Designing a minibinder against a nuclease domain-containing protein

The target is the Phage-Barnase-EndoU-ColicinE5/D-RelE like nuclease 3 domain-containing protein.

Target sequence: MGSGYNGYMHTKGANERFKPKKLMNELRNSGVKYTEKDVVLVTKNYNGKLLWLEKGNELSGLEHIEMRHRNDFDANTNIQDLLMKILASKPLKHFSRKKGKELADIYLYKVNSKLYLVAYGDNGYIVSFYPYGEGGNYV

Starting binder sequence: QSLYELFRFLRPYFKDPEFETWLREMIEDYERELANGGGMSEEERREREEILAGLRYMLREVRKAQ

The two are predicted to dock like this:
């Protein structure tokens, strides 16, 4: 239980829950560039858009979220489960980053009285995931 | 730390009037929830107060940018 968030990508239950075969087939057939061995979540938002999260690195993906924001979530929160739940809900606001260099738009959510930001691009690549105001330290 | 990164990420939208409108609407929502919070646990109240404080701070920064 303790540090198990890094291990969820490879459990059998996690594969069926986070990478169902039907959605993985849709991703394979979509034509987007992705690294299949690094996919840790594939899901659809409330409008049916196919989105995916890769293991990533310090700049994007699950490792970025874990390294930069783990302490912003409750210790018992599975980030992939929460992200699926949030993406299934209708965002309150959508802000487009139209400046050419940005690969992702901003989607803002209120779920269970908490605010969240998800950044994902037109192709469905999930860049990052932030809870707003939880556990923040503004020293 | 998360709110600091969130501010940096949202800073390009500070001059967007729809963003300020969203902030004001969220502030009003949280104020109403706290005013009508019968049945709310102390932890739930504290979380909302922290979020509301952050939203108010962000609105101040948005107005400075305009």
């Amino acid at each position: 239980m303790g540090s198990g968030y890094n291990g969820y990508m490879h459990t059998k239950g996690a594969n069926e829950r986070f990478k169902p075969k039907k959605l993985m087939n849709e991703l394979r057939n979509s034509g987007v560039k992705y690294t299949e061995k690094d996919v840790v979540l594939v899901t659809k938002n409330y409008n049916g858009k196919l989105l995916w999260l890769e293991k990533g690195n310090e700049l994007s993906g699950l490792e970025h979220i874990e390294m930069r924001h783990r302490n912003d979530f409750d210790a018992n929160t599975n980030i992939q489960d929460l992200l699926m739940k949030i993406l299934a809900s209708k965002p309150l606001k959508h802000f487009s980053r139209k400046k050419g260099k940005e690969l992702a738009d901003i989607y803002l959510y209120k779920v269970n009285s908490k605010l969240y930001l998800v950044a994902y691009g037109d192709n469905g690549y999930i860049v990052s995931f932030y809870p707003y105001g939880e556990g923040g330290n503004y020293v | 730390q998360s709110l600091y990164e969130l501010f940096r990420f949202l800073r390009p939208y500070f001059k967007d009037p729809e963003f300020e409108t969203w902030l004001r609407e969220m502030i009003e929502d949280y104020e109403r929830e706290l005013a009508n919070g019968g049945g709310m646990s102390e932890e739930e109240r504290r979380e909302r107060e922290e979020i509301l404080a952050g939203l108010r701070y962000m609105l101040r920064e948005v107005r400075k940018a305009q």

All structures and binding effects here are computed predictions, and none is an experimental measurement.

Trial 1. With the starting design as the reference, is binding preserved, improved or reduced by L6V+L55Y?

Prediction: Reduced. Binder Leu6, in helix 1, and Leu55, in helix 3, both rest against target Tyr132, and Leu55 also meets target Leu115. The variant has no reliable binding pose. Shortening one side chain while enlarging the other may spoil the fit around Tyr132, though their effects cannot be separated.

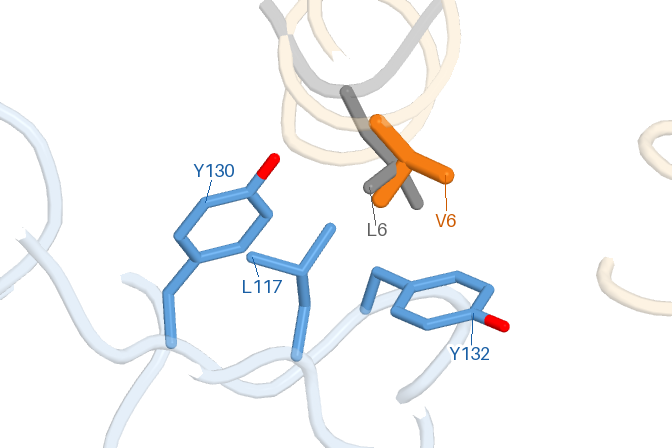
L6V near target Leu117, Tyr130 and Tyr132, with the old side chain gray, the new one orange and target residues blue. Only one of the repeated predictions is pictured each time, with dashes for its possible hydrogen bonds; the discussion ignores those that don't recur across predictions.

Trial 2. Does binding go down after Q1N?

Prediction: No, it stays about level. Gln1, at the binder's N-terminus, has no steady contact with the target, and the shorter asparagine only grazes target Arg68. Exchanging these amides seems to matter little, and the reference stays.

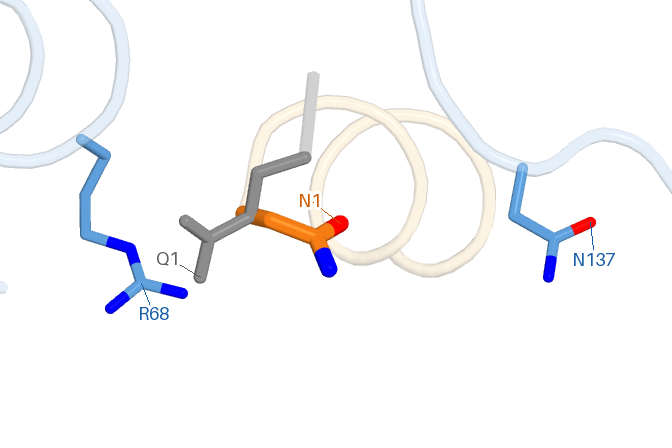
Q1N with target Arg68 and Asn137.

Trial 3. Is Y4W expected to increase affinity for the target?

Prediction: No, it remains about the same. Neither tyrosine nor tryptophan at this position in binder helix 1 holds a contact with the target, so the larger ring has no evident partner. The change is not kept.

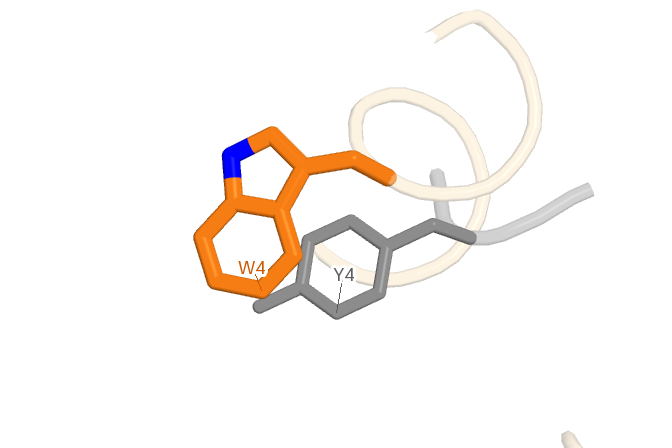
Y4W, with no target residue close enough to be drawn.

Trial 4. Does F9L+L10A preserve, improve or reduce binding?

Prediction: It reduces binding. In binder helix 1, Phe9 lies on target Ile106, Leu117, Ala119 and Tyr130, while Leu10 also touches target Leu117. Both replacements are smaller, and the variant cannot be placed with confidence. Thinner coverage of this hydrophobic patch is a plausible cause.

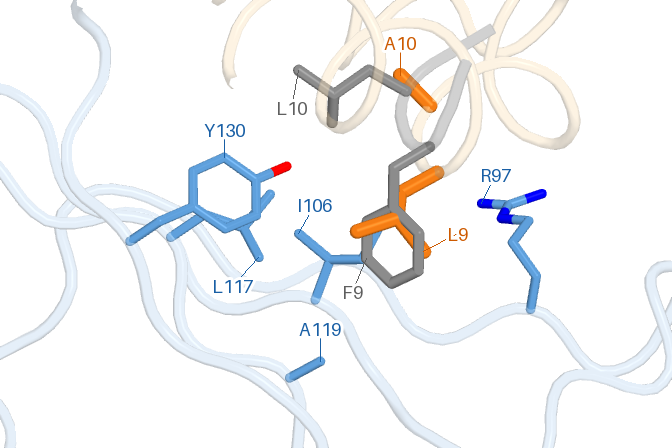
F9L+L10A with target Arg97, Ile106, Leu117, Ala119 and Tyr130.

Trial 5. After E5S+Y13E, does binding weaken?

Prediction: Yes, it weakens. Binder Glu5 forms a salt bridge with target Arg68 and touches His69, while binder Tyr13, further along helix 1, lies against target Phe95, Arg97 and Ile106. The variant's pose is uncertain. Serine cannot form the salt bridge, and glutamate puts a charge beside nonpolar side chains, so either could contribute.

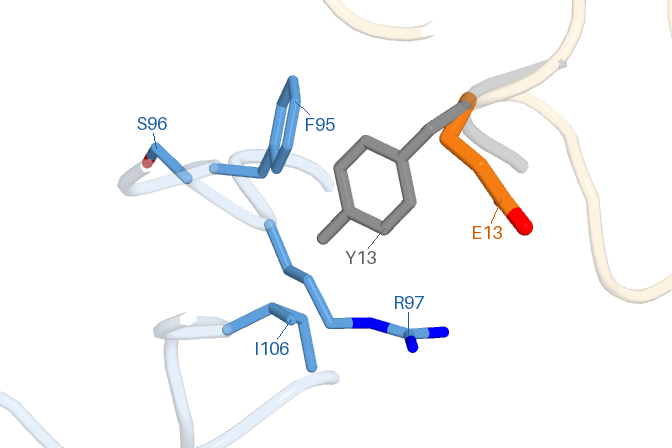
Y13E, laid onto the earlier design's pose, with target Phe95, Ser96, Arg97 and Ile106.

Trial 6. Should L3G+I51F be expected to raise affinity?

Prediction: No, a decrease is expected. Binder Leu3 touches target Tyr138, and binder Ile51, in helix 3, fits against target Leu115 and Tyr132. No dependable pose emerges for the variant. Glycine removes a side chain and may loosen helix 1, while phenylalanine may crowd the space that isoleucine fills.

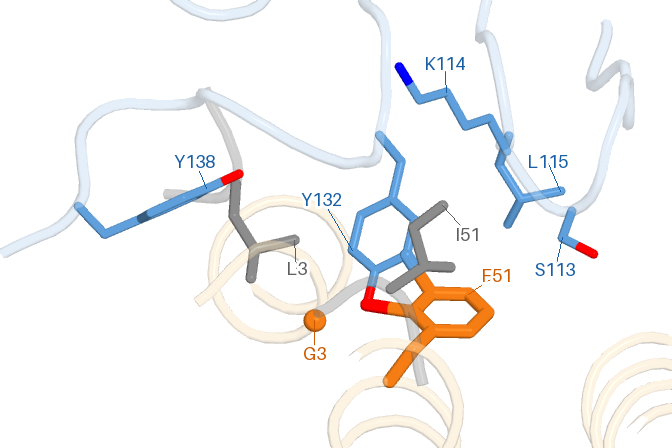
I51F+L3G with target Ser113, Lys114, Leu115, Tyr132 and Tyr138.

Trial 7. Is binding preserved, improved or reduced following Y30H?

Prediction: Reduced. Tyr30, in binder helix 2, rests on target Lys110 and Leu115 and hydrogen bonds to the backbone of target Ser113. With histidine, the binder has no well-defined placement. The smaller ring may be unable to cover that surface and still reach the backbone.

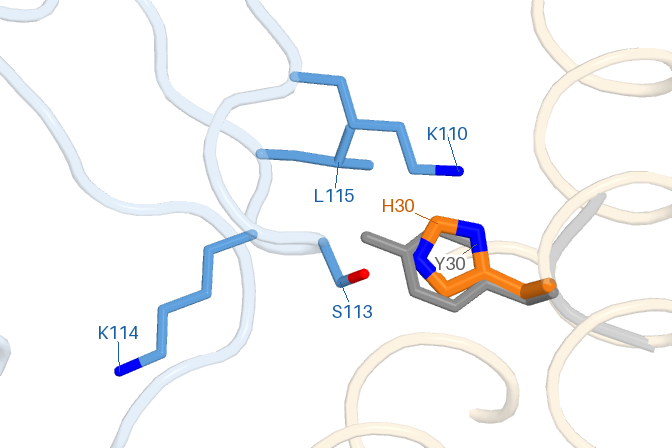
Y30H, laid onto the earlier design's pose, with target Lys110, Ser113, Lys114 and Leu115.

Trial 8. Does binding go down with L3I+F9L?

Prediction: Yes, it goes down. The changes alter binder Leu3, beside target Tyr138, and binder Phe9, on the target patch around Leu117. Both positions stay hydrophobic, yet the pose becomes unreliable. F9L also appears in trial 4, which casts suspicion on leucine here, but neither trial tests it alone.

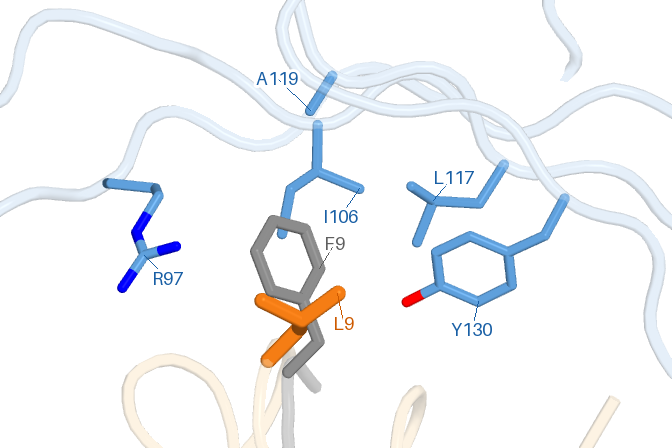
F9L with target Arg97, Ile106, Leu117, Ala119 and Tyr130.

Trial 9. Is Y30I expected to increase affinity?

Prediction: No, affinity is expected to fall, and the binder's position is left in doubt. Isoleucine offers hydrophobic surface, but its side chain cannot make binder Tyr30's hydrogen bond to the backbone of target Ser113. Together with Y30H, this suggests that the site favors tyrosine's combination of a broad ring and a far-reaching hydroxyl.

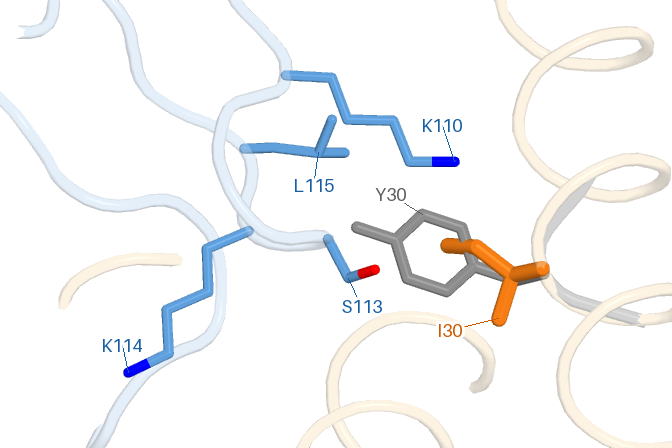
Y30I, laid onto the earlier design's pose, with target Lys110, Ser113, Lys114 and Leu115.

Trial 10. Does P12E+I51M leave binding preserved, improved or reduced?

Prediction: Roughly preserved. Pro12, in binder helix 1, only brushes target Arg97, and glutamate finds no steady partner. Binder Met51 keeps the contact with target Leu115 but trades Tyr132 for Gly133 and Glu134.

The pose shifts, giving new hydrogen bonds from the binder's Gln1 backbone to the target's Gly133 backbone and from binder Glu47 to target Ser113. Binder Ser2 loses its hydrogen bond to target Asp72, binder Glu5 its salt bridge to target Arg68, and binder Phe9 its contact with target Ala119. Gains and losses appear to balance, and the reference stays.

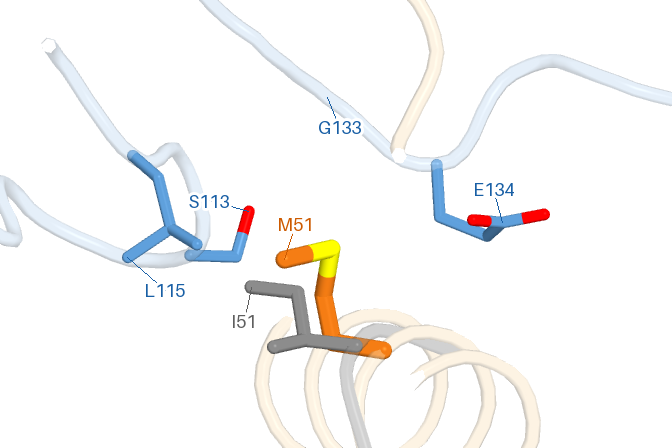
I51M, with the old binder laid onto the new pose, near target Ser113, Leu115, Gly133 and Glu134.

Trial 11. After F9D+Y13F, does binding drop?

Prediction: No, it holds about level. Binder Asp9 gives up phenylalanine's hydrophobic contacts and hydrogen bonds to target Tyr130. Binder Phe13 keeps tyrosine's partners and adds target Ser96, while binder Ile51 loses touch with target Tyr132. The new hydrogen bond may offset the lost packing, suggesting that position 9 need not be hydrophobic. Neither change is kept.

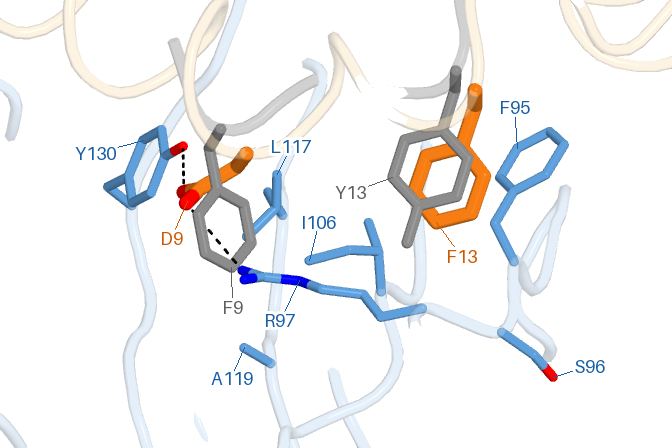
Y13F+F9D with target Phe95, Ser96, Arg97, Ile106, Leu117, Ala119 and Tyr130.

Trial 12. Is an increase in affinity expected from R8F+L55V?

Prediction: No, a decrease is expected. Arg8, in binder helix 1, has no lasting target contact, whereas binder Leu55 meets target Leu115 and Tyr132. The variant yields no trustworthy pose. Valine is shorter and less suited to a helix, but the new phenylalanine could also be responsible.

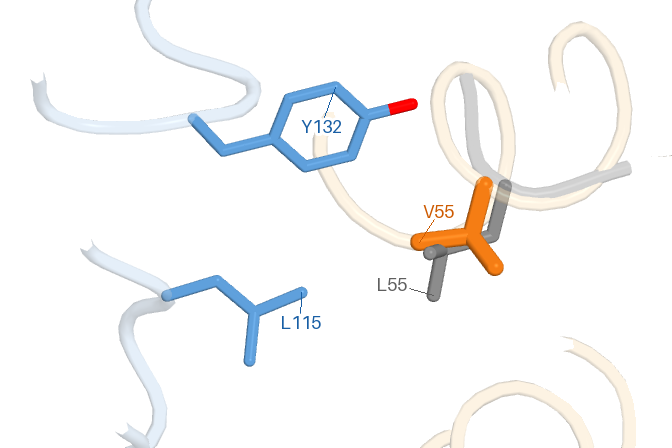
L55V with target Leu115 and Tyr132.

Trial 13. Is binding preserved, improved or reduced by Y13H+D29E?

Prediction: Improved. Binder His13 keeps tyrosine's contact with target Phe95, exchanges Arg97 and Ile106 for Lys98 and Glu102, and hydrogen bonds to Glu102. In binder helix 2, Asp29 hardly reaches target Lys110, but Glu29, longer by one carbon, lies against it and forms a salt bridge.

Elsewhere, binder Pro12 meets target Lys98, binder Arg48 packs against target Ser113 instead of hydrogen bonding to it, and binder Leu55 leaves target Tyr132. Either new polar interaction could explain the gain. Both changes enter the reference.

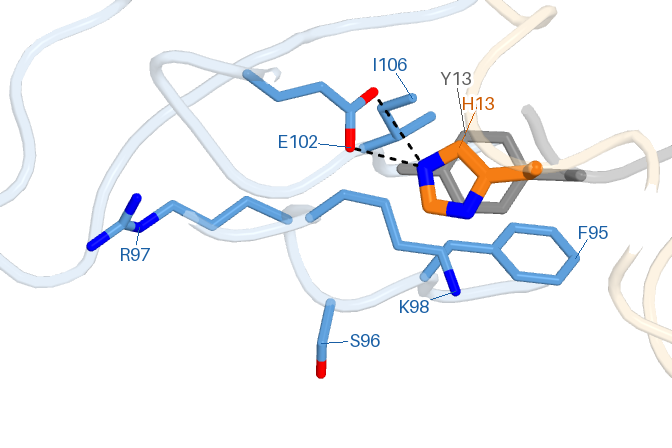
Y13H with target Phe95, Ser96, Arg97, Lys98, Glu102 and Ile106.

Trial 14. Does binding go down after F9D+R48I?

Prediction: Yes, it goes down. In this reference, binder Phe9 covers target Ile106, Leu117, Ala119 and Ser128, and Arg48, in binder helix 3, leans on target Ser113. The variant's placement is unresolved. Since F9D is tolerated in trial 11, isoleucine beside the polar target loop is a suspect, but the surrounding binder sequence differs too.

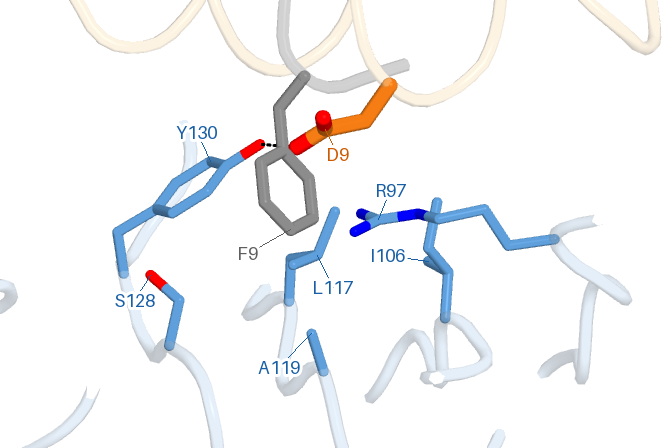
F9D with target Arg97, Ile106, Leu117, Ala119, Ser128 and Tyr130.

Trial 15. Is M26L expected to increase affinity?

Prediction: Yes, an increase is expected. Met26, in binder helix 2, touches target Leu92 and Lys110, while leucine keeps only Leu92. The pose shifts, and binder Gln1 settles against target Tyr130 and Tyr132, with a hydrogen bond from its backbone to target Asp72. Binder Ser2 loses its bond to Asp72, binder Glu5 its salt bridge to target Arg68, and binder Leu10 its contact with target Ile106.

The local contacts do not explain the gain, though the more compact leucine may let the whole binder seat better. M26L joins the reference.

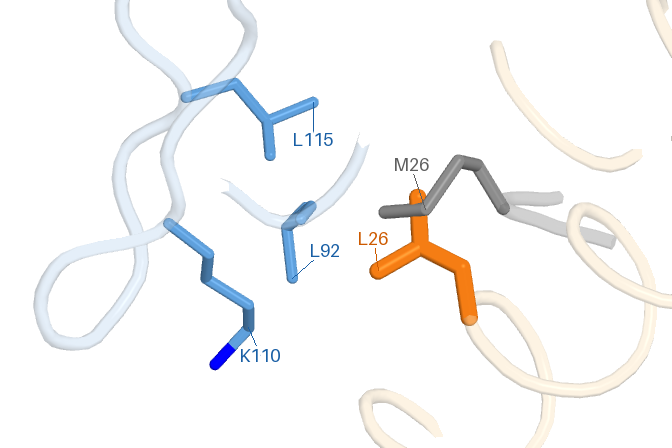
M26L with target Leu92, Lys110 and Leu115.

Trial 16. Does F19H+E47M preserve, improve or reduce binding?

Prediction: It reduces binding greatly. Phe19, in binder helix 2, rests on target Phe95. Glu47, in binder helix 3, hydrogen bonds to target Ser113 and forms a salt bridge with Lys114. The variant has no convincing pose. Histidine is more polar than phenylalanine and methionine has no charge, so two separate anchors may weaken together.

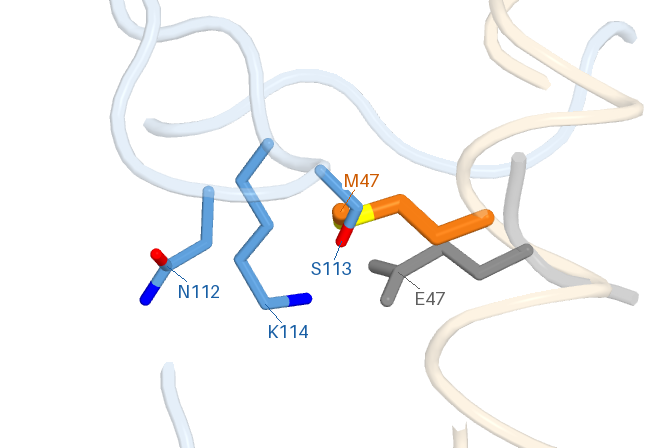
E47M, laid onto the earlier design's pose, with target Asn112, Ser113 and Lys114.

Trial 17. After L3M+F9D, does binding weaken?

Prediction: No, it strengthens. Binder Leu3 touches target Tyr132 and Gly135, whereas methionine only skims Tyr132. Binder Phe9 now contacts just target Leu117, and aspartate instead hydrogen bonds to target Tyr130 and Tyr132. Binder Tyr57 loses its contact with target Tyr138.

Tyrosine hydroxyls are good partners for a carboxylate, and in this pose there is little phenylalanine packing to give up. That may explain why F9D fares better here than before, although L3M could contribute. Both changes are carried forward.

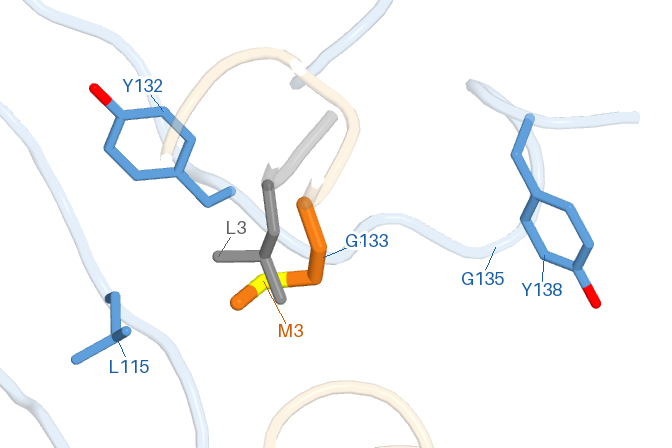
L3M with target Leu115, Tyr132, Gly133, Gly135 and Tyr138.

Trial 18. Should E5D+E47R be expected to raise affinity?

Prediction: No, little difference is expected. Binder position 5 only brushes target Tyr132 with either acid. Binder Arg47 loses glutamate's salt bridge to target Lys114, but still packs against target Ser113 and Lys114 and hydrogen bonds to Ser113. The salt bridge therefore seems dispensable when those contacts remain. The reference stays.

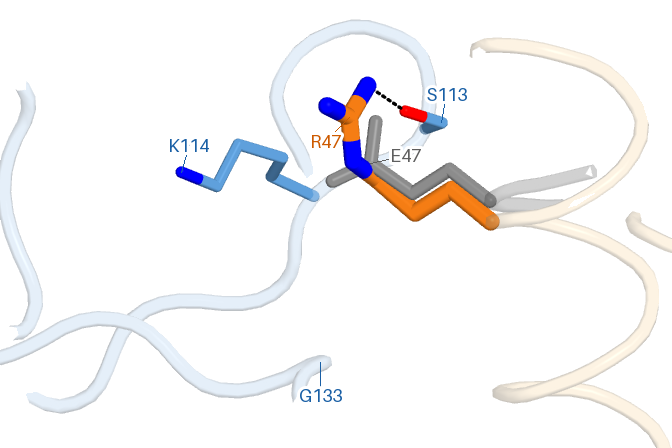
E47R with target Ser113, Lys114 and Gly133.

The best design overall comes from trial 17 and carries L3M+F9D+Y13H+M26L+D29E. It is predicted to bind far better than the starting design, and its interface is modelled with confidence.

Final binder sequence: QSMYELFRDLRPHFKDPEFETWLRELIEEYERELANGGGMSEEERREREEILAGLRYMLREVRKAQ

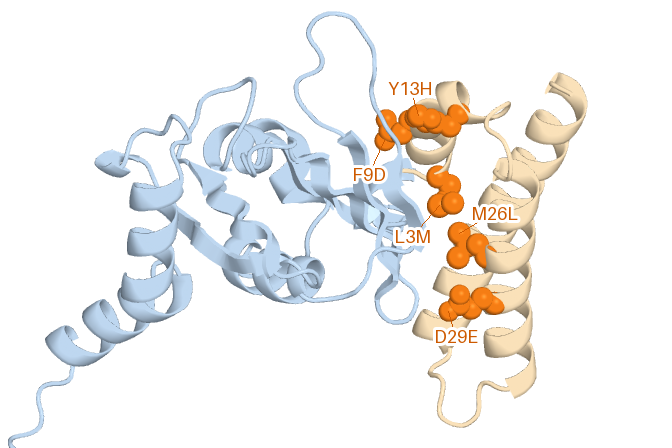
The whole final complex, with the target pale blue, the binder pale orange and side chains that differ from the start as orange spheres.

The predictions favor a binder that covers the target's hydrophobic strand surface. Binder Leu10, His13, Phe19 and Trp22 gather around target Phe95, with Trp22 also reaching target Lys93 and Leu108. Rings and nonpolar side chains suit this area, and leucine is preferred to methionine at binder position 26, beside target Leu92. His13's hydrogen bond to target Glu102 is absent from the final model, so it is not a dependable feature.

Around target Lys110, the predictions favor glutamates at binder positions 29 and 33, both forming salt bridges, and tyrosine at position 30 to reach the backbone of target Ser113. A long polar side chain, glutamate or arginine, suits binder position 47 beside target Ser113 and Lys114, with binder Arg48 packing alongside. Near target Tyr130 and Tyr132, the final pose favors hydrogen bonds from binder Asp9 and packing from binder Gln1 and Leu6. Gln1's backbone also bonds to target Asp72, Pro131 and Gly133.

The clearest changes to avoid are histidine or isoleucine in place of binder Tyr30, since each lowers predicted binding alone. F19H+E47M is predicted to be especially damaging. Caution also applies to the binder changes F9L, Y13E and R48I and to resizing Leu6, Leu10 or Leu55, though these are tested only in pairs. Extra bulk away from the target, as at binder position 4, brings no predicted benefit.